Researcher: The target is an OmpW family protein from Microbulbifer.

Target sequence: MKWFRFLTAVGMFLPPLACAQPDWREMDWGDFIVRVGGSYIHPDDGSTSLKFRVLQHWDLYNTTWEVDSSTSWQFSAVWRPMPYWGIELMHIGGADYDADLDYFTGIPGREVIALGDFKASSSLAFVNWYILDGTCLGRPYIGVGINYTDFHDVSLSGAFNQFLIDSGLATGRGDFNLGHSWDWAAQAGVDFSFDWGFPLLVNASVQHFHSDTDARVTFPTELGYDRLYARFDYDPWGFNLSVGYRF

Starting minibinder: PSAEERERNTQTFISYFHIRQRIRRYKHENGGGPLTPEERREVIAMIRKLLELADYDGISPEELFDALEAEF

Backbone model:
């Protein structure tokens, strides 16, 4: 019991020093898995209309955002320190999206106007519960955790910027901004293990995570700047296929 | 909502912004001081037109006046 705590402490702080420990047989190493693959991401998106902060009730009435599905690459690392439990870190690379406003009435005869475009990158951490042991063809699991989603490379469309200028709201080029989000995540997946000279696996998983941010359109006026605000709900479903290597 | 209602709402949205900017311009010209009687009359005329538009969106005169009060 005493030297188990010593081995845990050394392994936790200094990985090179863990390798220098006097008895490797006494270390309780779980599986480590590294995966790389692709994601198909479908936002369950929603938004509020663009508004001034002072008049939250009064907006560009019933305009709605439209954001399509996207694909990207992803990689993850899993540590399984116990037979039925694992910790997973995952990153989904920047997925590209276009944001449009539907039901737009700011220009006669144009019901849809481009608002802008952006990328979304997500970093996720899960605790996974493996339902079956490793004796089956695959190991199904469920997981819960958190996500950090960063919305970046955000740009305002020329069409919407021109609307702001033509309406007398803006005196020049504006800017479109999205923030970041921290919230919950849930997933389900299956690892299929192969032993063909290498400890290979194939993974398929589905995840859903909550991700909300404030959107801002900032534009210059005669005496400074003004802003329009909206709430953006990203809330994607992700479908992943990957290959992995177990250490 | 109908296309007519959406267009009217957009005009109201733009009109509210123009009133805010007009008040800020007058105050800037006055060194941060109050509007002159002529400036006030002009702004009140703009507000009256906006209230005609805002009636369709269910925004009360109280709500509008509270939103603009900080600009005076």
């Amino acid at each position: 019991m005493k030297w188990f705590r010593f081995l845990t402490a050394v392994g936790m702080f200094l990985p090179p020093l863990a390798c220098a420990q006097p008895d490797w047989r006494e270390m309780d190493w779980g599986d480590f898995i590294v995966r790389v693959g692709g994601s198909y991401i479908h936002p369950d998106d929603g938004s509020t209309s663009l508004k001034f902060r002072v008049l939250q009730h009064w907006d560009l009435y019933n305009t709605t955002w439209e954001v399509d599905s996207s694909t990207s690459w992803q990689f993850s690392a899993v540590w399984r320190p116990m037979p039925y439990w694992g910790i997973e870190l995952m990153h989904i690379g920047g997925a590209d999206y276009d944001a449009d406003l539907d039901y737009f009435t700011g220009i006669p005869g144009r019901e849809v106007i481009a608002l802008g475009d952006f990328k979304a990158s997500s970093s996720l951490a899960f605790v996974n519960w493996y339902i079956l042991d490793g004796t089956c063809l695959g190991r199904p699991y469920i997981g819960v955790g958190i996500n950090y989603t960063d919305f970046h490379d955000v740009s305002l469309s020329g069409a919407f910027n021109q609307f702001l200028i033509d309406s007398g709201l803006a005196t020049g080029r504006g800017d479109f901004n999205l923030g970041h989000s921290w919230d919950w995540a849930a997933q389900a997946g299956v690892d299929f293990s192969f032993d063909w000279g290498f400890p290979l696996l194939v993974n398929a998983s589905v995840q859903h995570f909550h991700s909300d941010t404030d959107a801002r359109v900032t534009f210059p006026t005669e005496l400074g700047y003004d802003r329009l605000y909206a709430r953006f709900d990203y809330d994607p479903w992700g479908f992943n296929l990957s290959v992995g290597y177990r250490f | 909502p109908s296309a007519e209602e959406r267009e009217r709402n957009t005009q109201t949205f733009i009109s509210y912004f123009h009133i805010r900017q007009r008040i800020r311009r007058y105050k800037h010209e006055n060194g941060g001081g109050p509007l002159t009687p002529e400036e006030r009359r002009e702004v009140i005329a703009m507000i009256r037109k906006l209230l005609e538009l805002a009636d369709y969106d269910g925004i009360s005169p109280e709500e509008l006046f509270d939103a603009l009060e900080a600009e005076f």

All structures and binding effects here are computed predictions, with no experimental measurements behind them.

Is it true that R20M would leave binding unaffected?

Modeller: No, predicted binding drops. Arg20, on the binder's first helix, forms a salt bridge with target Asp226. Methionine is uncharged and finds no lasting contact, so losing that charge pair is the likely cost. The starting design remains the current lead.

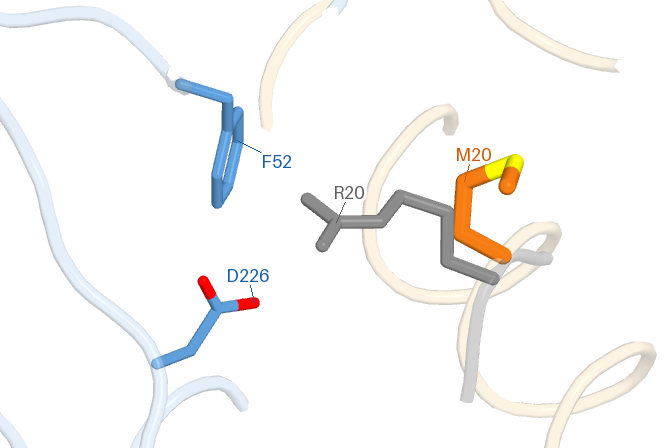
R20M near target Phe52 and Asp226, with the old side chain gray, the new one orange and target residues blue. Throughout, dashed lines are the polar contacts of just the one model drawn; the text counts only contacts that most of the models share.

Researcher: I14L+R20I: good idea or bad idea for binding?

Modeller: Bad idea; predicted binding drops. In the lead, first-helix Ile14 rests against target Phe163, Ser167 and Leu169. The variant cannot be placed reliably, so its contacts are unknown. Ile20 cannot make the salt bridge, and leucine may fit differently at 14, but their effects cannot be separated.

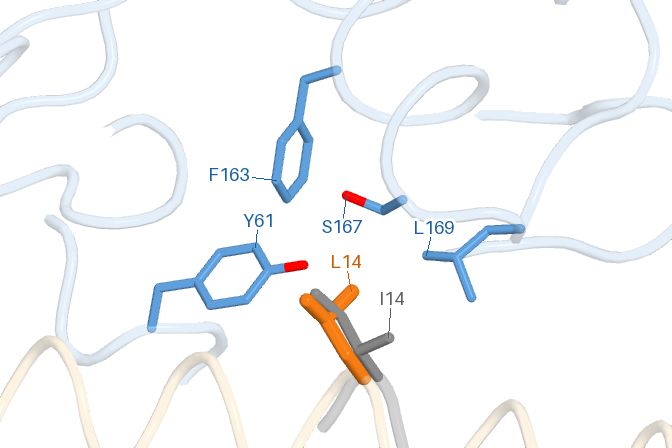
I14L with target Tyr61, Phe163, Ser167 and Leu169.

Researcher: Is binding preserved in the I59Y+A67I variant?

Modeller: Preserved and improved, in the prediction. Binder loop residue 59 trades target Trp58 for Leu55, while third-helix residue 67 moves from target Leu55 to Val54. Larger side chains may sit better against this hydrophobic loop, but the whole binder shifts, and this variant alone cannot credit either mutation. It becomes the current lead.

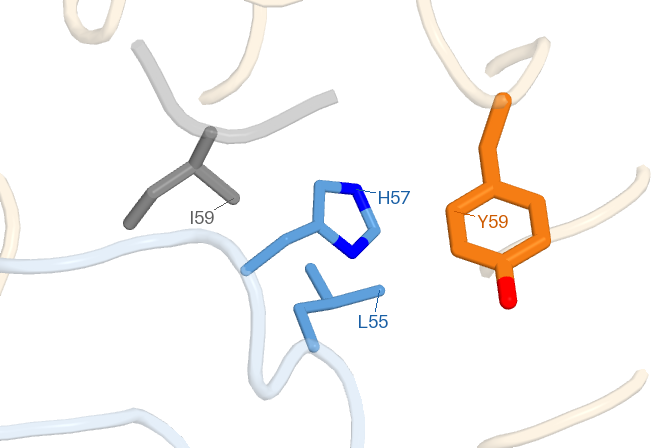
I59Y near target Leu55 and His57, with the old binder laid onto the new pose.

Researcher: Does F13R+F17I make the association less stable?

Modeller: Yes, it is predicted to be far less stable. Both phenylalanines project from the binder's first helix. Phe13 nestles among target Leu60, Phe104, Phe163, Leu164, Leu169 and Leu228, while Phe17 meets target Leu169, Phe219 and residues 226 to 228. No dependable pose emerges for the variant. Putting a charge into this oily patch while removing both rings probably disrupts the interface's core.

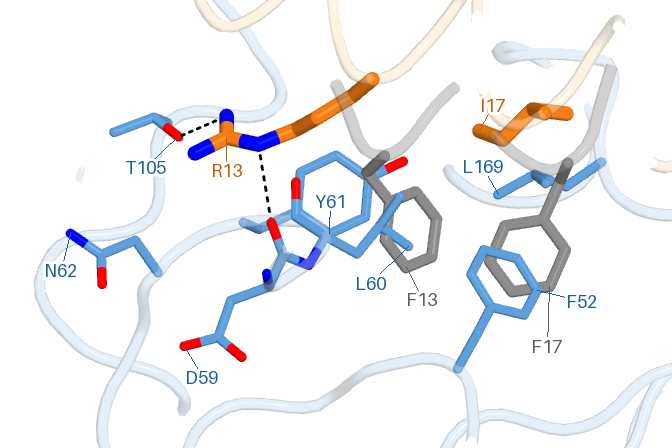
F13R+F17I with target residues including Phe52, Leu60 and Leu169.

Researcher: Does E7P+R20Q push affinity up or down?

Modeller: Sharply down, by prediction, and the binder's placement becomes uncertain. Its Glu7 only grazes target Gly106, but proline lacks the backbone hydrogen that helps hold a helix together. Gln20 also gives up the charge facing target Asp226. Either or both could be responsible.

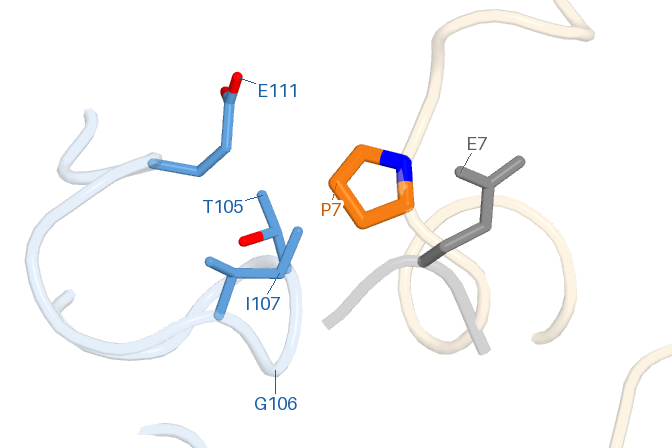
E7P near target Thr105, Gly106, Ile107 and Glu111.

Researcher: Is it true that R6Y+H28R would leave binding unaffected?

Modeller: Yes, predicted binding is essentially unaffected. Early in the first helix, Tyr6 keeps arginine's packing against target Tyr103, Thr105 and Glu111 but loses a hydrogen bond to the Thr105 backbone. At the other end, Arg28 keeps histidine's contact with target Leu223 and adds a bond to its backbone. The changes may cancel or may both be minor. Neither is kept.

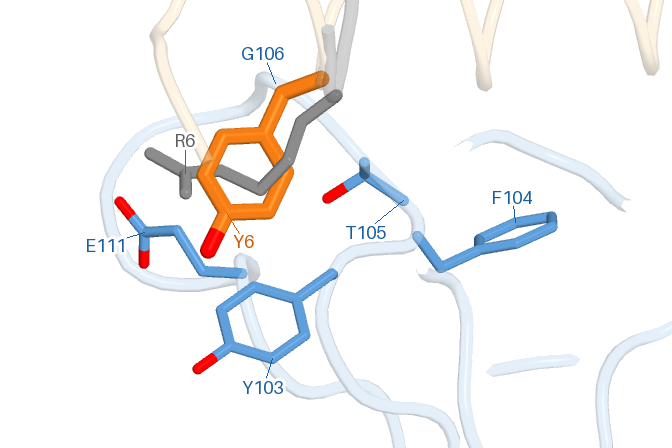
R6Y with target Tyr103, Thr105 and Glu111.

Researcher: F17Q+L51M: good idea or bad?

Modeller: Bad idea; computed affinity falls. Binder Gln17 hydrogen-bonds to target Asp226 and touches Phe52 and Leu169, but loses the ring's packing against Phe219 and Leu228. Second-helix residue 51 touches target Trp58 either way. That makes position 17 the likelier cause, though it is not isolated here.

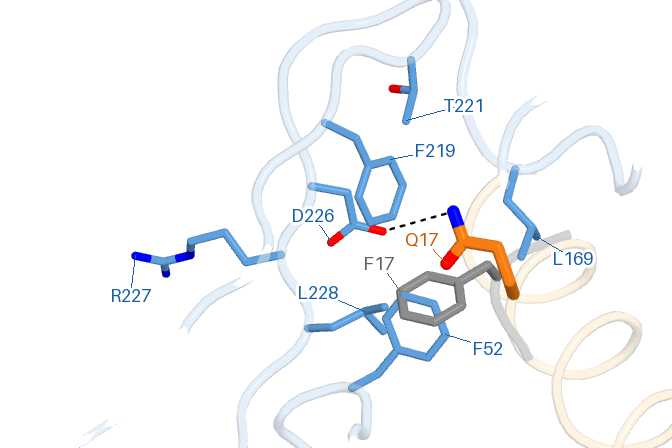
F17Q with target Phe52, Leu169, Phe219, Asp226 and Leu228.

Researcher: Is binding preserved with F13W+R20K?

Modeller: No, it is predicted to be greatly reduced. Binder Trp13 retains target Leu60, Phe104 and Leu228, but exchanges Phe163, Leu164 and Leu169 for the target's Leu50 and Phe52. The bigger ring seems to fit differently. Binder Lys20 still pairs with target Asp226, so keeping that salt bridge is not enough to protect this variant.

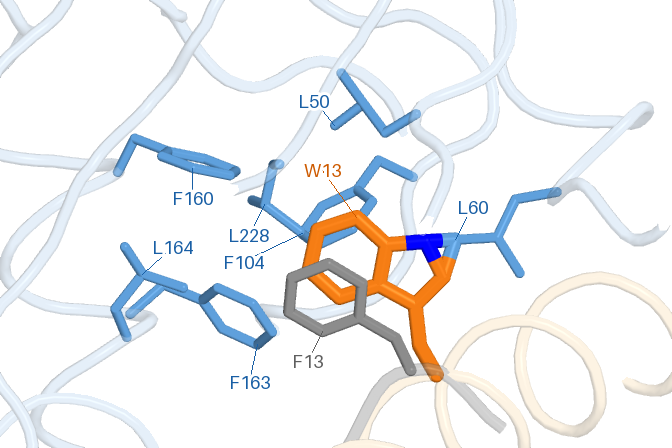
F13W among target Leu50, Leu60, Phe104, Phe163, Leu164 and Leu228.

Researcher: Does F17V make the association less stable?

Modeller: Yes, much less stable in the model. Binder Val17 touches target Phe52 and Leu169 but no longer reaches the strand residues Phe219, Asp226, Arg227 and Leu228. As a single mutation, it suggests that being hydrophobic is insufficient here and that the ring's reach and broad face matter.

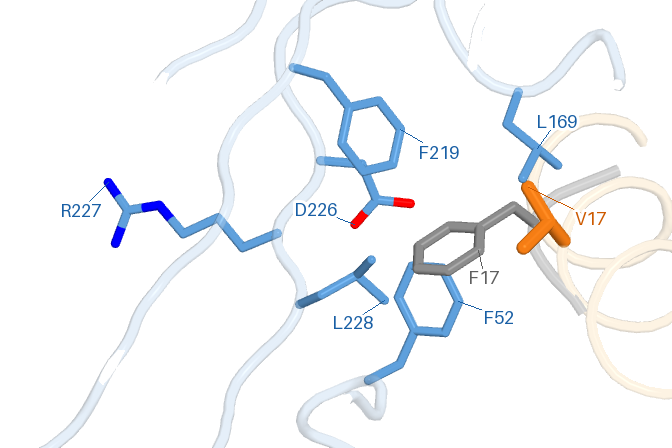
F17V with target Phe52, Leu169, Phe219 and Leu228.

Researcher: In your view, does Q21R push affinity up or down?

Modeller: Neither direction, the prediction suggests. First-helix Gln21 hydrogen-bonds to the backbone of target Leu169. Arginine bonds to the neighbouring Gly168 backbone instead and forms a salt bridge with target Glu222. The cost of ordering a long side chain and stripping away its water may offset the new attraction. The lead keeps Gln21.

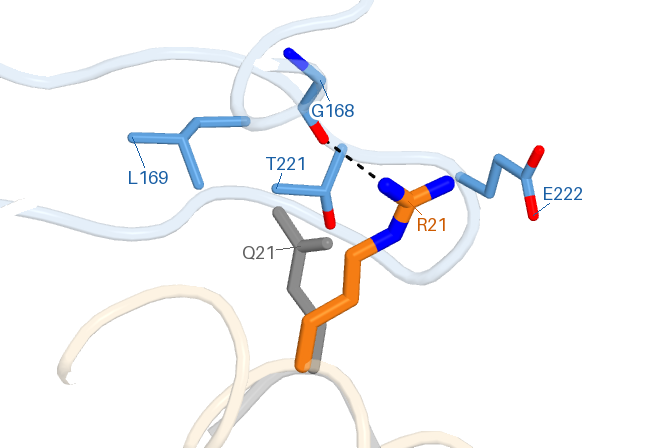
Q21R near target Gly168, Leu169, Thr221 and Glu222.

Researcher: Would R24M leave binding unaffected?

Modeller: Yes, essentially no change is predicted. First-helix Arg24 hydrogen-bonds to target Thr221 and the Tyr225 backbone, and lies against Leu223 and Gly224. Methionine retains only the Leu223 contact. Those hydrogen bonds apparently add little net benefit, perhaps because water can replace them. The lead is unchanged.

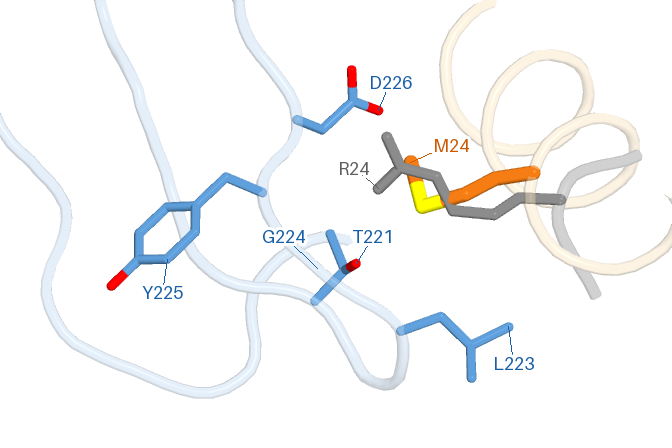
R24M with target Thr221, Leu223, Gly224 and Tyr225.

Researcher: L50G+L68A: good or bad for binding?

Modeller: Bad; modelled binding weakens. The binder's second-helix Leu50 presses against target Trp58, which glycine hardly reaches. Third-helix Leu68 brushes target Val54, and alanine loses even that. Besides removing packing, these smaller residues may loosen the binder's fold, particularly as glycine tends to destabilize helices.

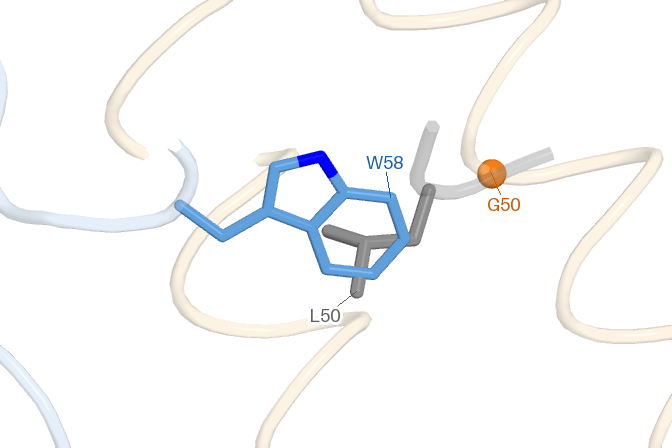
Binder mutation L50G beside target Trp58.

Researcher: Is binding preserved in the N9D+Y56D variant?

Modeller: Yes, essentially preserved in the prediction. First-helix residue 9 stays against target Leu60, while its hydrogen bonding moves from the target's Tyr61 backbone to Asn62. Binder loop residue 56 leaves target Trp58 and hydrogen-bonds to His57. Both aspartates find polar partners, which may explain the tolerance. Neither is carried forward.

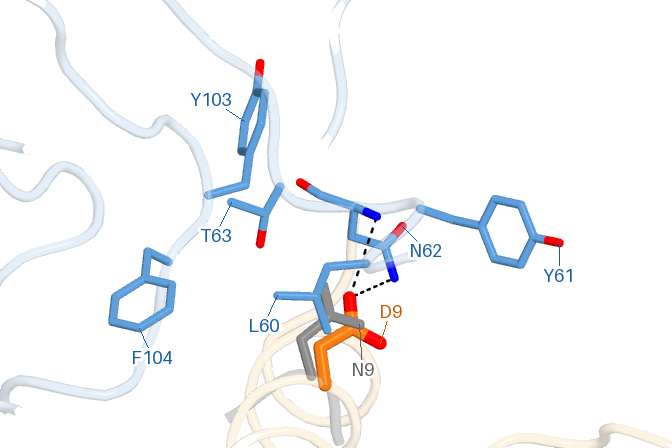
N9D near target Leu60, Tyr61 and Asn62.

Researcher: Does Q21L+R24M make the association less stable?

Modeller: Yes, a large loss is predicted, with no trustworthy pose. Since R24M alone is tolerated, the cause appears to be Q21L or the combination. Leucine's side chain cannot replace the hydrogen bond from binder Gln21 to the target's Leu169 backbone. This stretch of helix may need at least one of its polar anchors at 21 and 24.

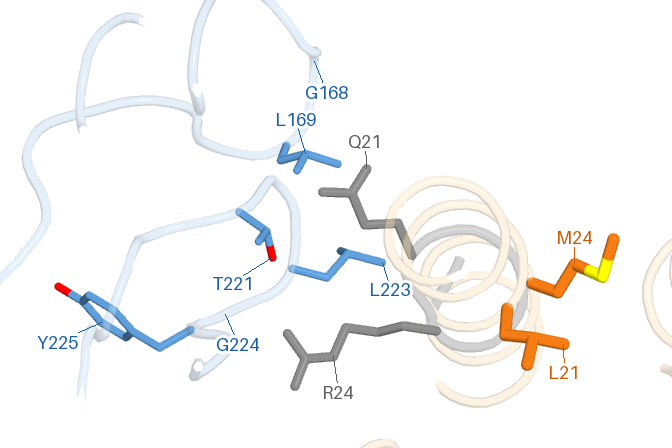
Q21L+R24M laid onto the earlier design's pose, near target Leu169, Thr221, Leu223 and Tyr225.

Researcher: Does F13W alone move affinity up or down?

Modeller: Down, as computed. Binder Trp13 touches target Leu50, Phe104, Phe160 and Leu228, but again loses Phe163, Leu164 and Leu169, suggesting that phenylalanine better matches the pocket. The drop is smaller than with F13W+R20K, so lysine at 20 probably carries its own cost, at least alongside Trp13.

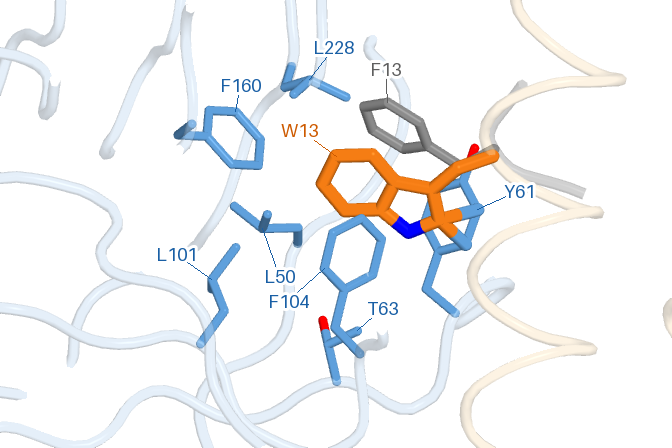
F13W with target Leu50, Phe104, Phe160 and Leu228.

Researcher: Is it true that A3L+E5K would leave binding unaffected?

Modeller: Yes, expected binding holds steady. Near the start of the first helix, Ala3 and Glu5 only skim target Gly106 and Asn62. Leu3 now lies against target Gly106 and Pro108, and binder Lys5 hydrogen-bonds to target Tyr61. Extra contacts at this edge seem to offer little, and the lead stays as it is.

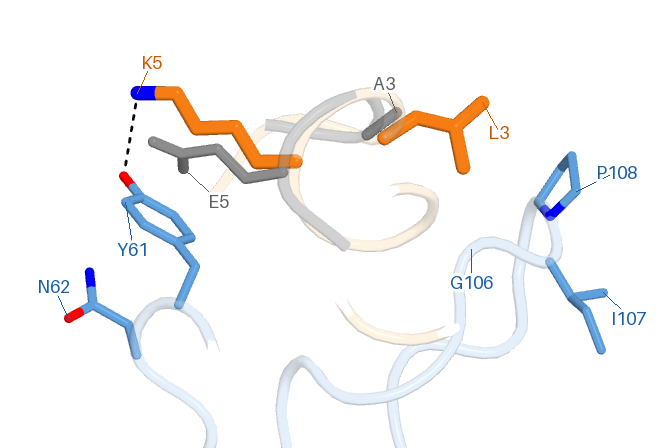
A3L+E5K near target Tyr61, Asn62, Gly106 and Pro108.

Researcher: Y59I: good idea or bad idea?

Modeller: Good idea; predicted affinity rises. This restores the binder's original loop residue while keeping Ile67. Tyrosine and isoleucine both touch target Leu55, and binder Arg6 loses a hydrogen bond to the target's Thr105 backbone, so the contacts do not explain the gain. This variant becomes the current lead.

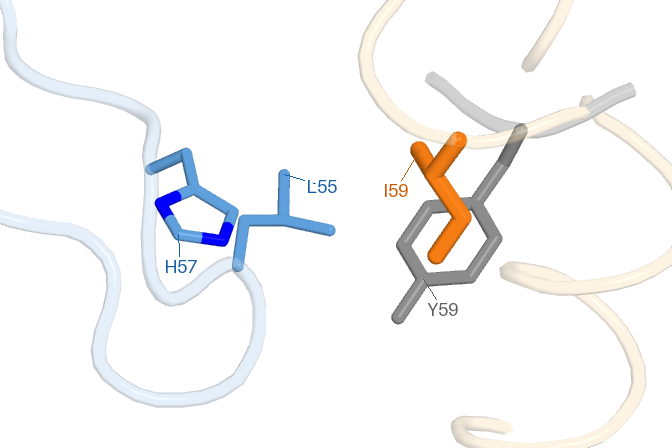
Y59I beside target Leu55 and His57.

Researcher: Is binding preserved in the E71F variant?

Modeller: No, predicted binding is greatly reduced. Neither side chain at this third-helix position holds a contact with the target. Binder Leu64 loses its packing against target Leu55, but the contacts give no clear reason for so large a drop. Replacing a charge with an oily ring may affect the binder itself.

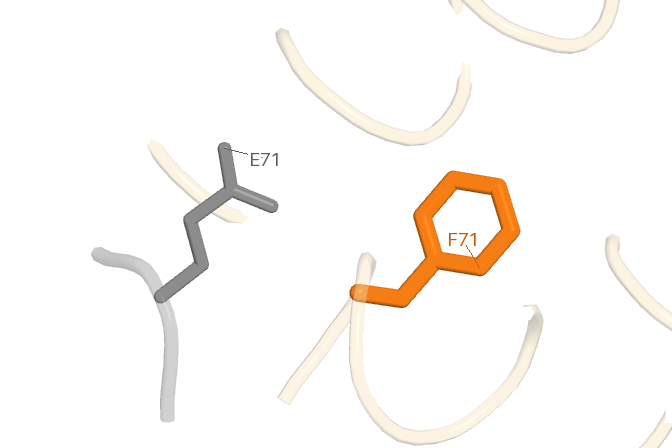
E71F with the old binder laid onto the new pose and no target residue close enough to draw.

Researcher: Which design comes out best overall?

Modeller: The lead obtained after Y59I: PSAEERERNTQTFISYFHIRQRIRRYKHENGGGPLTPEERREVIAMIRKLLELADYDGISPEELFDILEAEF

It differs from the start only by A67I, yet is predicted to bind far better, with a confidently modelled interface. The gain therefore traces to that mutation. Ile67 touches target Val54 when first introduced but shows no steady contact in the final complex, so it may act indirectly, through helix packing or the way the binder sits.

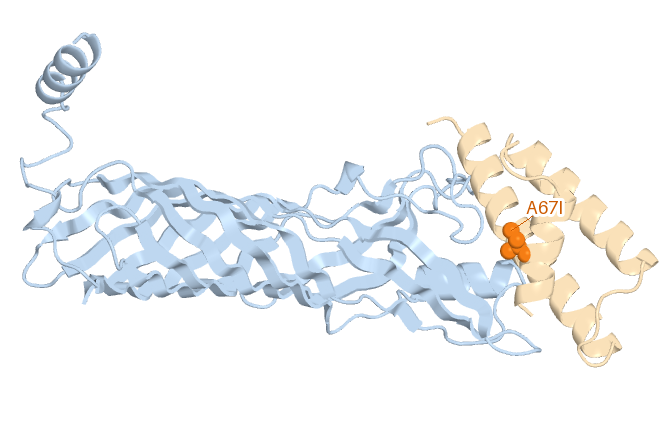
The final complex, with the target pale blue, the binder pale orange and the A67I side chain as orange spheres.

Researcher: What does this target want from a binder?

Modeller: The predictions favor a helix that presents Phe13 and Phe17 to the hydrophobic patch around target Phe104, Phe163, Leu169, Phe219 and Leu228, with binder Ile14 alongside. They favor arginine at 20, facing target Asp226, and a hydrogen-bonding side chain such as glutamine or arginine at 21. Around target Leu55 and Trp58, they favor nonpolar packing from binder Leu50, Ile59 and Leu64, supported by isoleucine at 67.

Binder positions 3, 5, 6, 9, 24, 28 and 56 can accept substitutions, though without a predicted gain. The changes to avoid are enlarging Phe13, shrinking Phe17, removing the charge at 20 and replacing Glu71 with phenylalanine. Paired mutations also argue, less directly, against polar residues at 13 or 17, proline or glycine within the helices, and making both 21 and 24 nonpolar.